The target is an archaeal HTH arsR-type domain-containing protein, or possibly one domain of it.

Target sequence: MKRKNKAQDKTLFTELLGTSPEIKALDFLLIHKNYDYSLTEIARNSNIGYTSIHLFWKKWVKQGIVKKTRRIGRAQMYELNRENALVKQLAELHDLVLKDFVDEEIAKSKVKIKKQAMTNKARIKART

The starting design is a 66-residue minibinder: SFSLEELVEIFQSALDKLYKRMEEVEEEDDEAEKRLIKKLIKKLKRMISDLEKEIEERKRKRKKNN

Backbone model:
């Protein structure tokens, strides 16, 4: 079975903080923090049920985690409230994970040495 | 769903995962992963500390108002 890390429901953020509907929704919104979305779009892109997101969405609006932006037809659009103190802290955590992931991928792409490093690692383990 | 106490629990669980991963990575020569884990531990500890202070502040304000 062939598997892509990014095709799974797990990201580094959700591996670290868990896969509850709230964390999945935050992961999506933090990746796309410059855009607004309908609630249906957030649920779909976060891979959570529409019923699940309804359980916490009004509370998040009241807590200031998300805010209403505009209406498109009958749909209310929402975005992260980047002025919220908790959101700022979560964004910093998320950015930290993303930055180190990108830096790691750049190092891997520069390097035929990845295959050599795996070979050397096996040799070191065998000597102990 | 996101009470301050629930967030502390989530972040503590994340710290436990990072400490376990640090033990595993000690046998590897991957400095980038070691640096990431240390940065994440530091950030999570700060977030937990800030949340615990806020929890205590809310308890003190409720006592003064009573």
């Amino acid at each position: 079975m062939k598997r892509k890390n990014k095709a799974q429901d797990k990201t580094l953020f959700t591996e670290l903080l868990g896969t509850s509907p709230e964390i999945k929704a935050l992961d999506f919104l933090l990746i796309h923090k410059n855009y607004d979305y309908s609630l249906t779009e957030i649920a779909r892109n976060s891979n959570i049920g529409y019923t699940s997101i309804h359980l916490f969405w009004k509370k998040w609006v009241k807590q200031g985690i998300v805010k209403k932006t505009r209406r498109i037809g009958r749909a209310q659009m929402y975005e992260l409230n980047r002025e919220n103190a908790l959101v700022k802290q979560l964004a910093e955590l998320h950015d930290l994970v993303l930055k180190d992931f990108v830096d790691e991928e750049i190092a891997k792409s520069k390097v035929k040495i990845k295959k050599q490093a795996m070979t050397n690692k096996a040799r070191i383990k065998a000597r102990t | 769903s996101f009470s301050l106490e629930e967030l502390v629990e989530i972040f503590q669980s994340a710290l436990d995962k990072l400490y376990k991963r640090m033990e595993e990575v000690e046998e590897e020569d991957d400095e980038a992963e070691k640096r990431l884990i240390k940065k994440l531990i530091k950030k999570l500890k700060r977030m937990i500390s800030d949340l615990e202070k806020e929890i205590e502040e809310r308890k003190r304000k409720r006592k003064k108002n009573n």

The target's site is mostly helical, with hydrophobic residues such as L16, L17, W60, L93 and L96 alongside acidic E22, E92 and D100. All structures here are computed, and each binding outcome is a model's judgment of the interface, not a measurement. Numbered positions belong to the binder, and lettered residues to the target. Each variant is made from and compared with the template, the best design so far.

Position 2 rests against E22, I23, L26 and W60, and position 47 against Q89 and L93. Do F to Y at position 2 and M to Y at position 47 weaken binding?

Prediction: Yes, greatly. The model cannot place the binder reliably, so neither edit can be singled out.

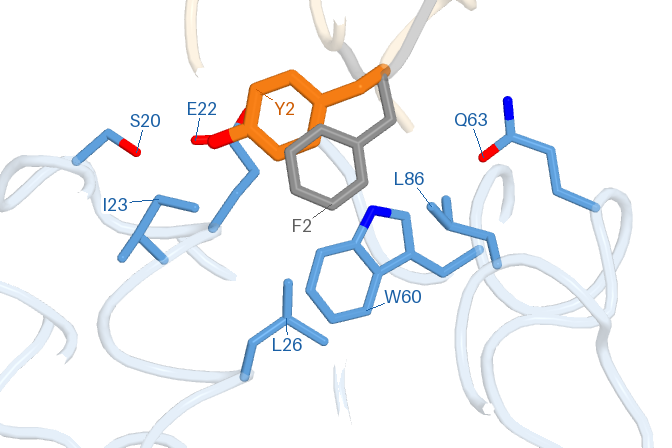
F to Y at position 2, overlaid on the template's pose near E22 and W60, with the old side chain gray, the new orange and target residues blue. Each close-up shows one of several predicted models, with close polar atoms joined by dashes; the text goes by what most predictions agree on, which may be fewer bonds.

What happens with L to M at position 7, I to V at 10, L to E at 36 and K to Y at 43? The first three touch L86, L17 and D100 respectively, while the lysine bonds with Q89 and E92.

Prediction: Binding gets much weaker, with no dependable pose. Losing the lysine's salt bridge to E92 may contribute.

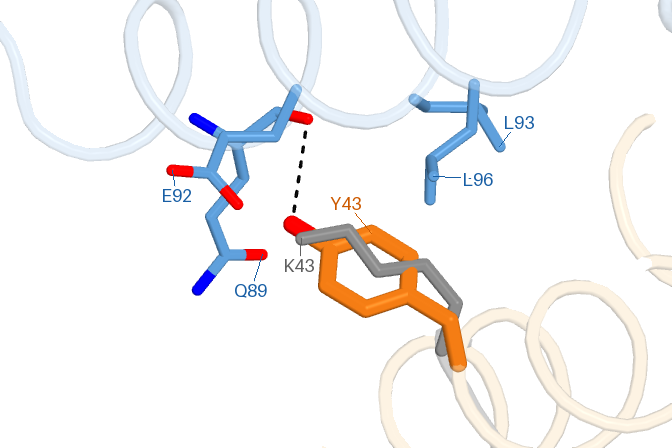
K to Y at position 43, beside Q89, E92, L93 and L96.

Is binding better or worse with F to Y at position 2, I to T at 10, A to H at 14 and L to F at 40? The originals cover W60, L17, L16 and V97, among others.

Prediction: Much worse, most likely. Placement is uncertain, but added polarity and bulk may suit this hydrophobic surface poorly.

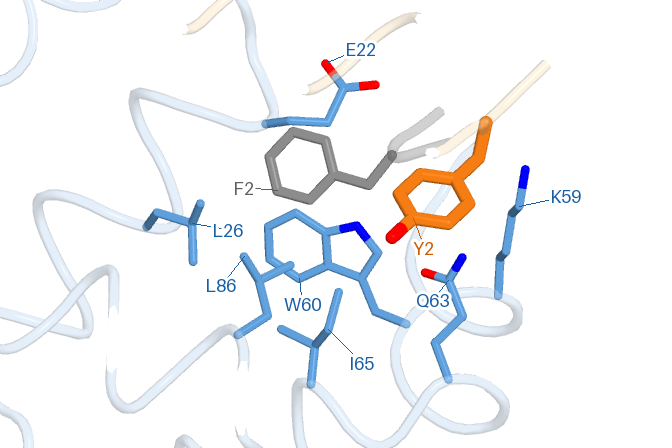
F to Y at position 2, overlaid on the template's pose near L26 and W60.

Should A to M at position 14, which touches L16, and L to R at 36, which touches D100, leave binding worse?

Prediction: Yes, far worse than the template. No clear pose emerges, though methionine may crowd a space that fits alanine.

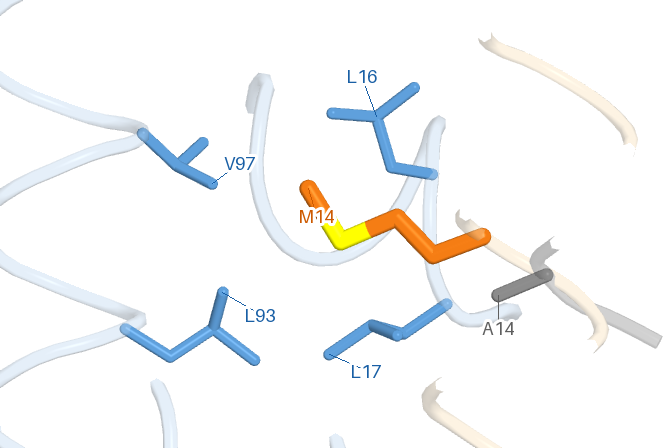
A to M at position 14, among L16, L17, L93 and V97.

Do A to S at position 14, L to I at 18, D to H at 30 and L to R at 36 make a weaker binder? Positions 14 and 18 meet L16, 36 meets D100, and 30 has no regular partner.

Prediction: Yes, much weaker. The binder's placement is too uncertain to show why.

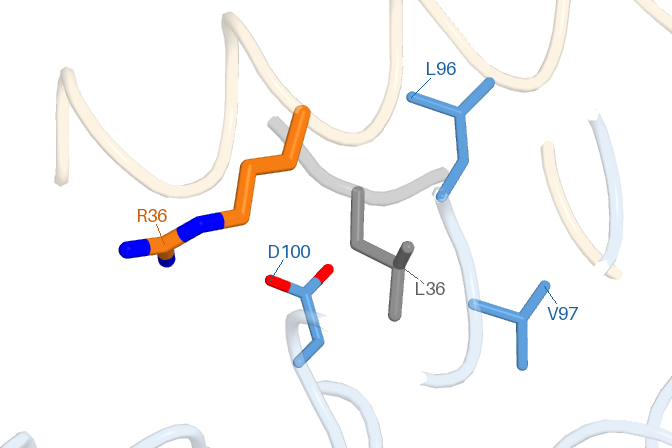
L to R at position 36, near L96, V97 and D100.

What happens with F to I at position 2, removing the ring beside W60, and D to E at 30, outside the interface?

Prediction: Binding weakens. The binder shifts, and isoleucine holds E22 but loses I23, L26 and W60, which suggests a poorer fit to that patch.

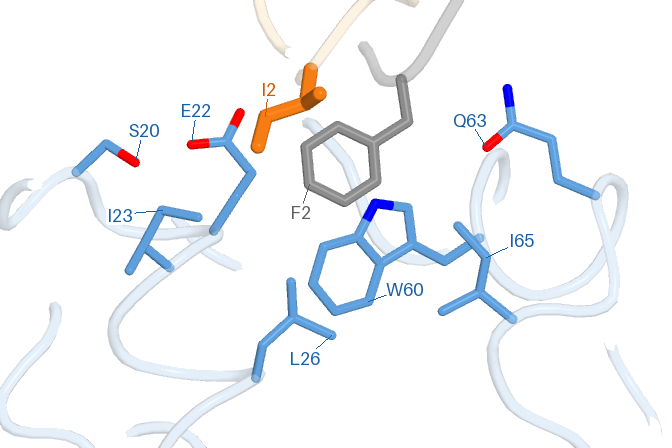
F to I at position 2, with E22, I23, L26 and W60.

Position 11 touches L17 and L90, 17 hydrogen-bonds to the backbone of E15 and L16, 40 covers L96 and V97, and 43 pairs with E92. Is binding better or worse with F to S at position 11, K to R at 17, L to T at 40 and K to I at 43?

Prediction: Most likely far worse, with no settled pose. Small polar side chains at 11 and 40 probably sacrifice hydrophobic packing.

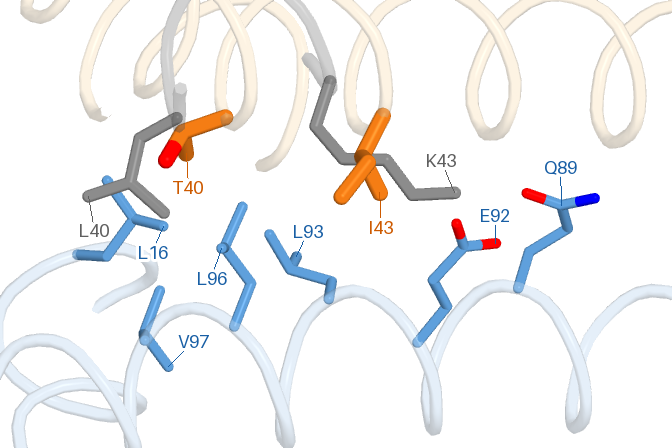
K to I at position 43 and L to T at 40, near E92, L96 and V97.

Should F to M at position 11, E to D at 28, K to L at 39 and L to N at 40 worsen binding? Positions 11 and 40 meet target leucines, 39 forms a salt bridge with D100, and 28 makes no lasting contact.

Prediction: Yes, considerably. The pose is unresolved, but removing a salt bridge and putting asparagine against hydrophobic residues could both cost.

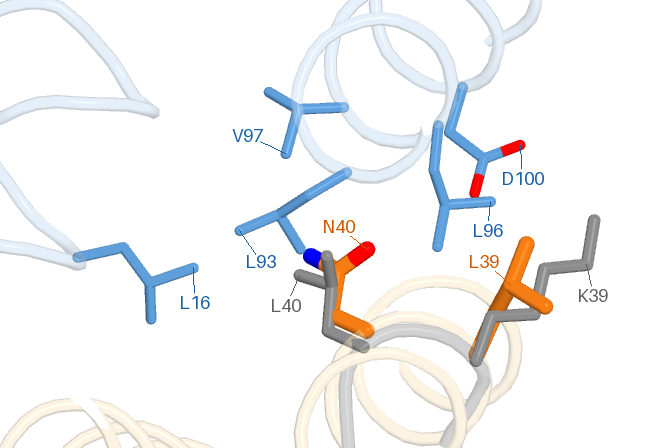
L to N at position 40 and K to L at 39, overlaid on the template's pose near L96 and D100.

Is binding weaker with F to H at position 2, F to K at 11, E to W at 28 and K to T at 43? These replace the rings against W60 and L17, an unengaged glutamate and the partner of E92.

Prediction: Yes, much weaker, and no reliable arrangement appears. Burying a charge at position 11 is one plausible cause.

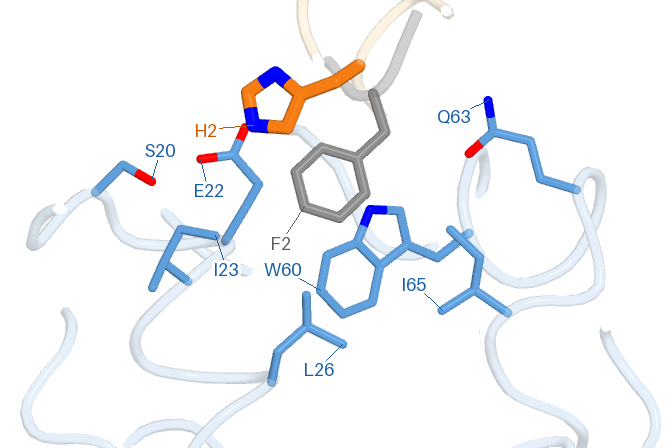
F to H at position 2, overlaid on the template's pose near I23 and W60.

What happens with L to P at position 4 and A to R at 32, where neither original residue consistently touches the target?

Prediction: Binding improves, and both edits enter the template. Arginine forms a salt bridge with D100, and position 2 gains contact with I65. Charge pairing is a likely reason, though proline, still off the interface, could help by reshaping the start of the first helix.

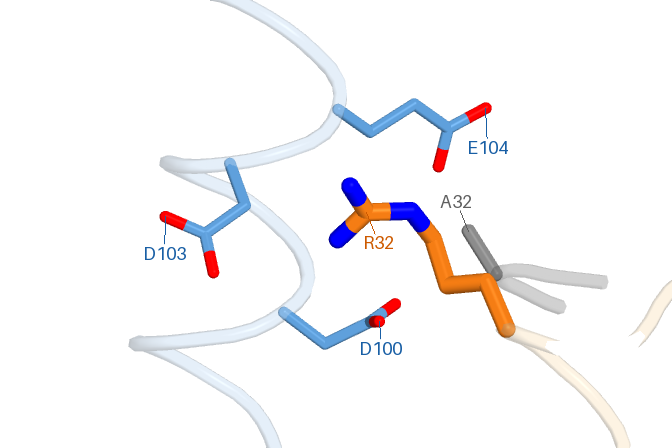
A to R at position 32, with D100, D103 and E104.

Is binding better or worse with E to R at position 33 and R to E at 58, both lacking regular target partners?

Prediction: Most likely neither, so the template stays. The new arginine touches E104 without a salt bridge, apparently adding little.

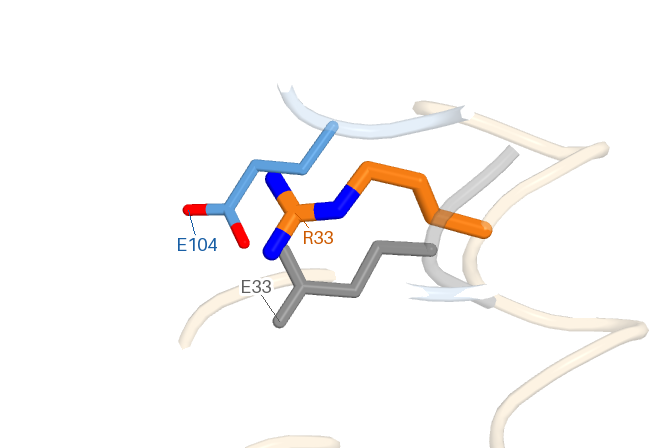
E to R at position 33 near E104, with the template overlaid on the variant's pose.

Should F to S at position 2, in the patch around W60, and L to E at 36, against D100, worsen binding?

Prediction: Yes, greatly. The binder moves, serine only grazes the target, and glutamate lies near D100 and D103. Lost packing and charge repulsion probably combine.

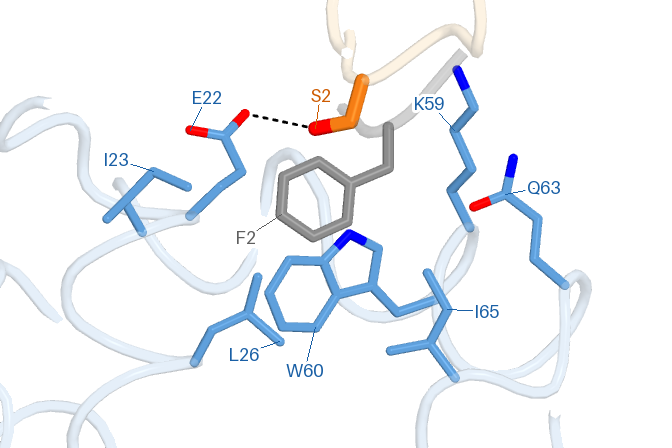
F to S at position 2, with E22, K59, W60 and Q63.

Do L to W at position 40, which covers L96 and V97, and K to N at 43, which bonds with Q89 and E92, weaken binding?

Prediction: Yes, sharply. Tryptophan hydrogen-bonds to D100 instead, and asparagine touches only L96. The lost packing and salt bridge seem to outweigh gains elsewhere.

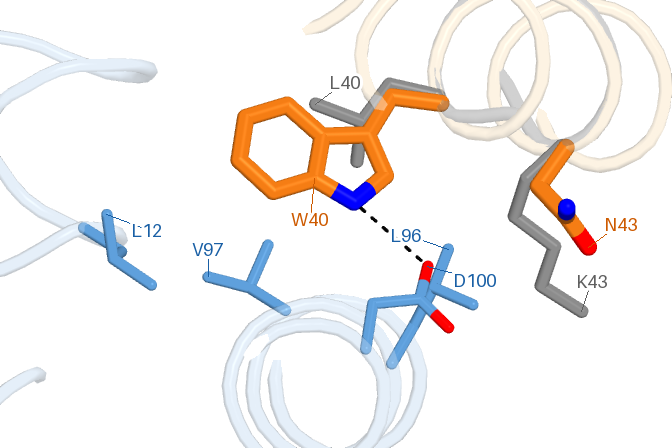
L to W at position 40 and K to N at 43 near L96 and D100, with the template overlaid on the variant's pose.

What happens with L to F at position 7, F to I at 11, K to Y at 43 and M to F at 47? Their present partners include L86, L17, E92 and Q89 respectively.

Prediction: Binding gets far weaker. The new phenylalanines reach L86 and L90, but isoleucine scarcely meets L17 and tyrosine lacks the lysine's polar bonds, losses that probably dominate.

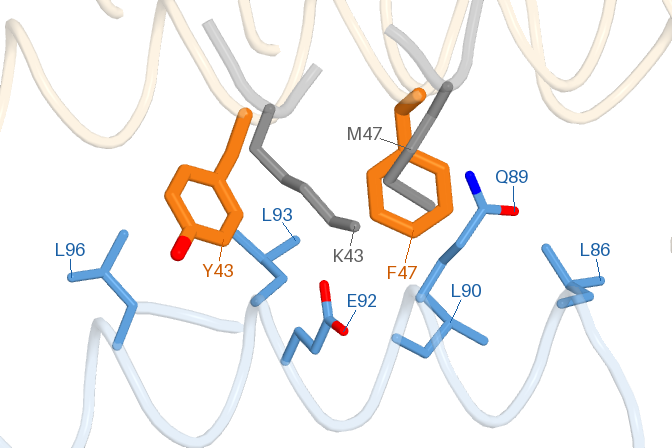
K to Y at position 43 and M to F at 47, near L86, Q89 and E92.

Is binding better or worse with K to S at position 17, L to I at 18, L to K at 36 and K to R at 43? Positions 17 and 18 engage L16, 36 touches D100, and 43 pairs with E92.

Prediction: Much worse, most likely. No trustworthy pose results, though serine may be too short to reach the target's backbone.

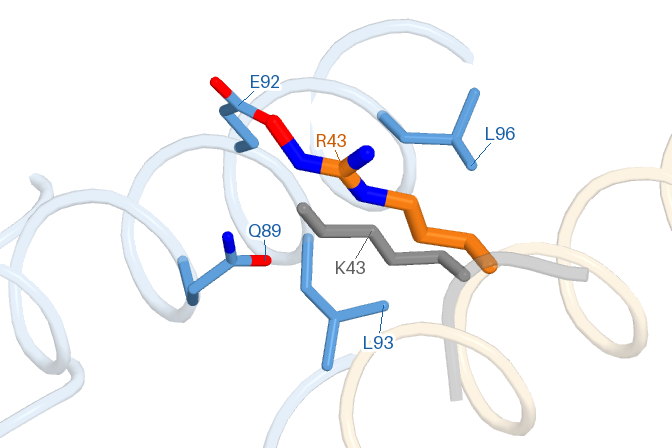
K to R at position 43, with Q89, E92, L93 and L96.

Should F to L at position 2, D to N at 30, L to N at 36 and L to I at 40 worsen binding? Position 2 occupies the W60 patch, 30 is free, 36 touches D100, and 40 covers L96 and V97.

Prediction: No, it should bind better, and all these edits join the template. Position 36 adds a hydrogen bond to D103, 40 keeps its partners, and 30 brushes E104. Position 2 retains only E22 and W60. Neutral amides may suit the acidic edge, but no edit is tested alone.

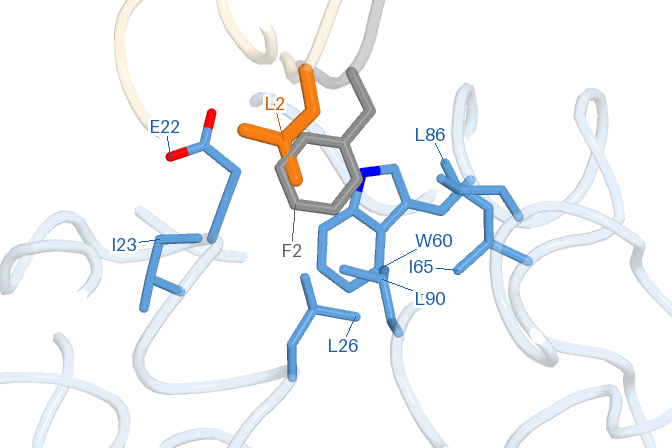
F to L at position 2, with E22, L26 and W60.

Position 1 touches K59 and bonds to E22 through its backbone, while 47 lies against Q89, L90 and L93. Do S to W at position 1 and M to Q at 47 weaken binding?

Prediction: Yes, by a wide margin. Tryptophan reaches E22, L26 and W60, but glutamine trades packing for a hydrogen bond to the Q89 backbone. Position 43 also loses its Q89 bond and L93 contact, so disruption there may be responsible.

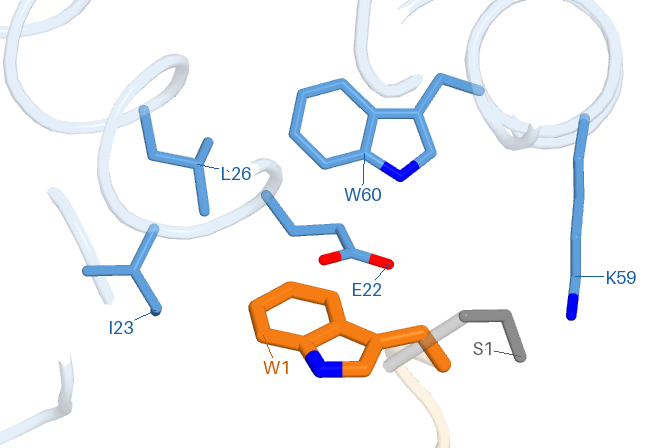
S to W at position 1, with E22, L26, K59 and W60.

The best design overall, predicted to bind far better than the start, is: SLSPEELVEIFQSALDKLYKRMEEVEEEDNEREKRNIKKIIKKLKRMISDLEKEIEERKRKRKKNN

It carries F to L at position 2, L to P at 4, D to N at 30, A to R at 32, L to N at 36 and L to I at 40.

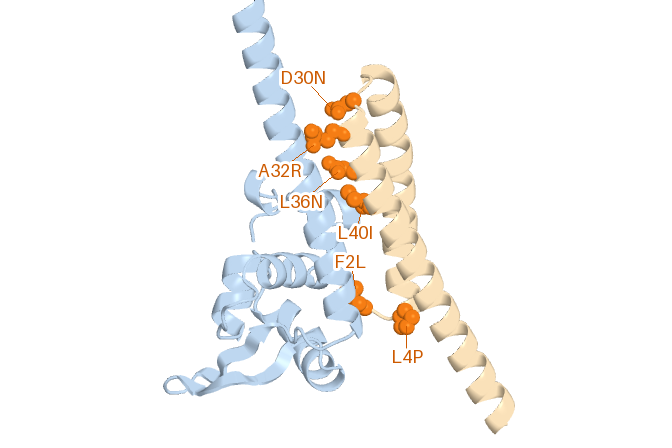
The final complex, with the target pale blue, the binder pale orange and side chains that differ from the start as orange spheres.

What does this target want from a binder? The predictions favor a hydrophobic face: leucine at position 2 against W60, leucine at 7 against L86, the original nonpolar residues at 10, 11, 14 and 18 over L16 and L17, and isoleucine, leucine and methionine at 40, 44 and 47 along the helix bearing L93. They also favor lysines at 17 and 43, long enough to pack while making polar bonds. Near the acidic edge they favor neutral asparagine at 36 and arginine at 32, although that arginine finally rests on D103, near like-charged K110, without its earlier salt bridge.

They disfavor charged residues at 36, polar or aromatic ones at 40, serine at 2, larger residues at 14, and replacing phenylalanine at 11 or lysine at 43. Because every variant combines edits, each preference remains an inference.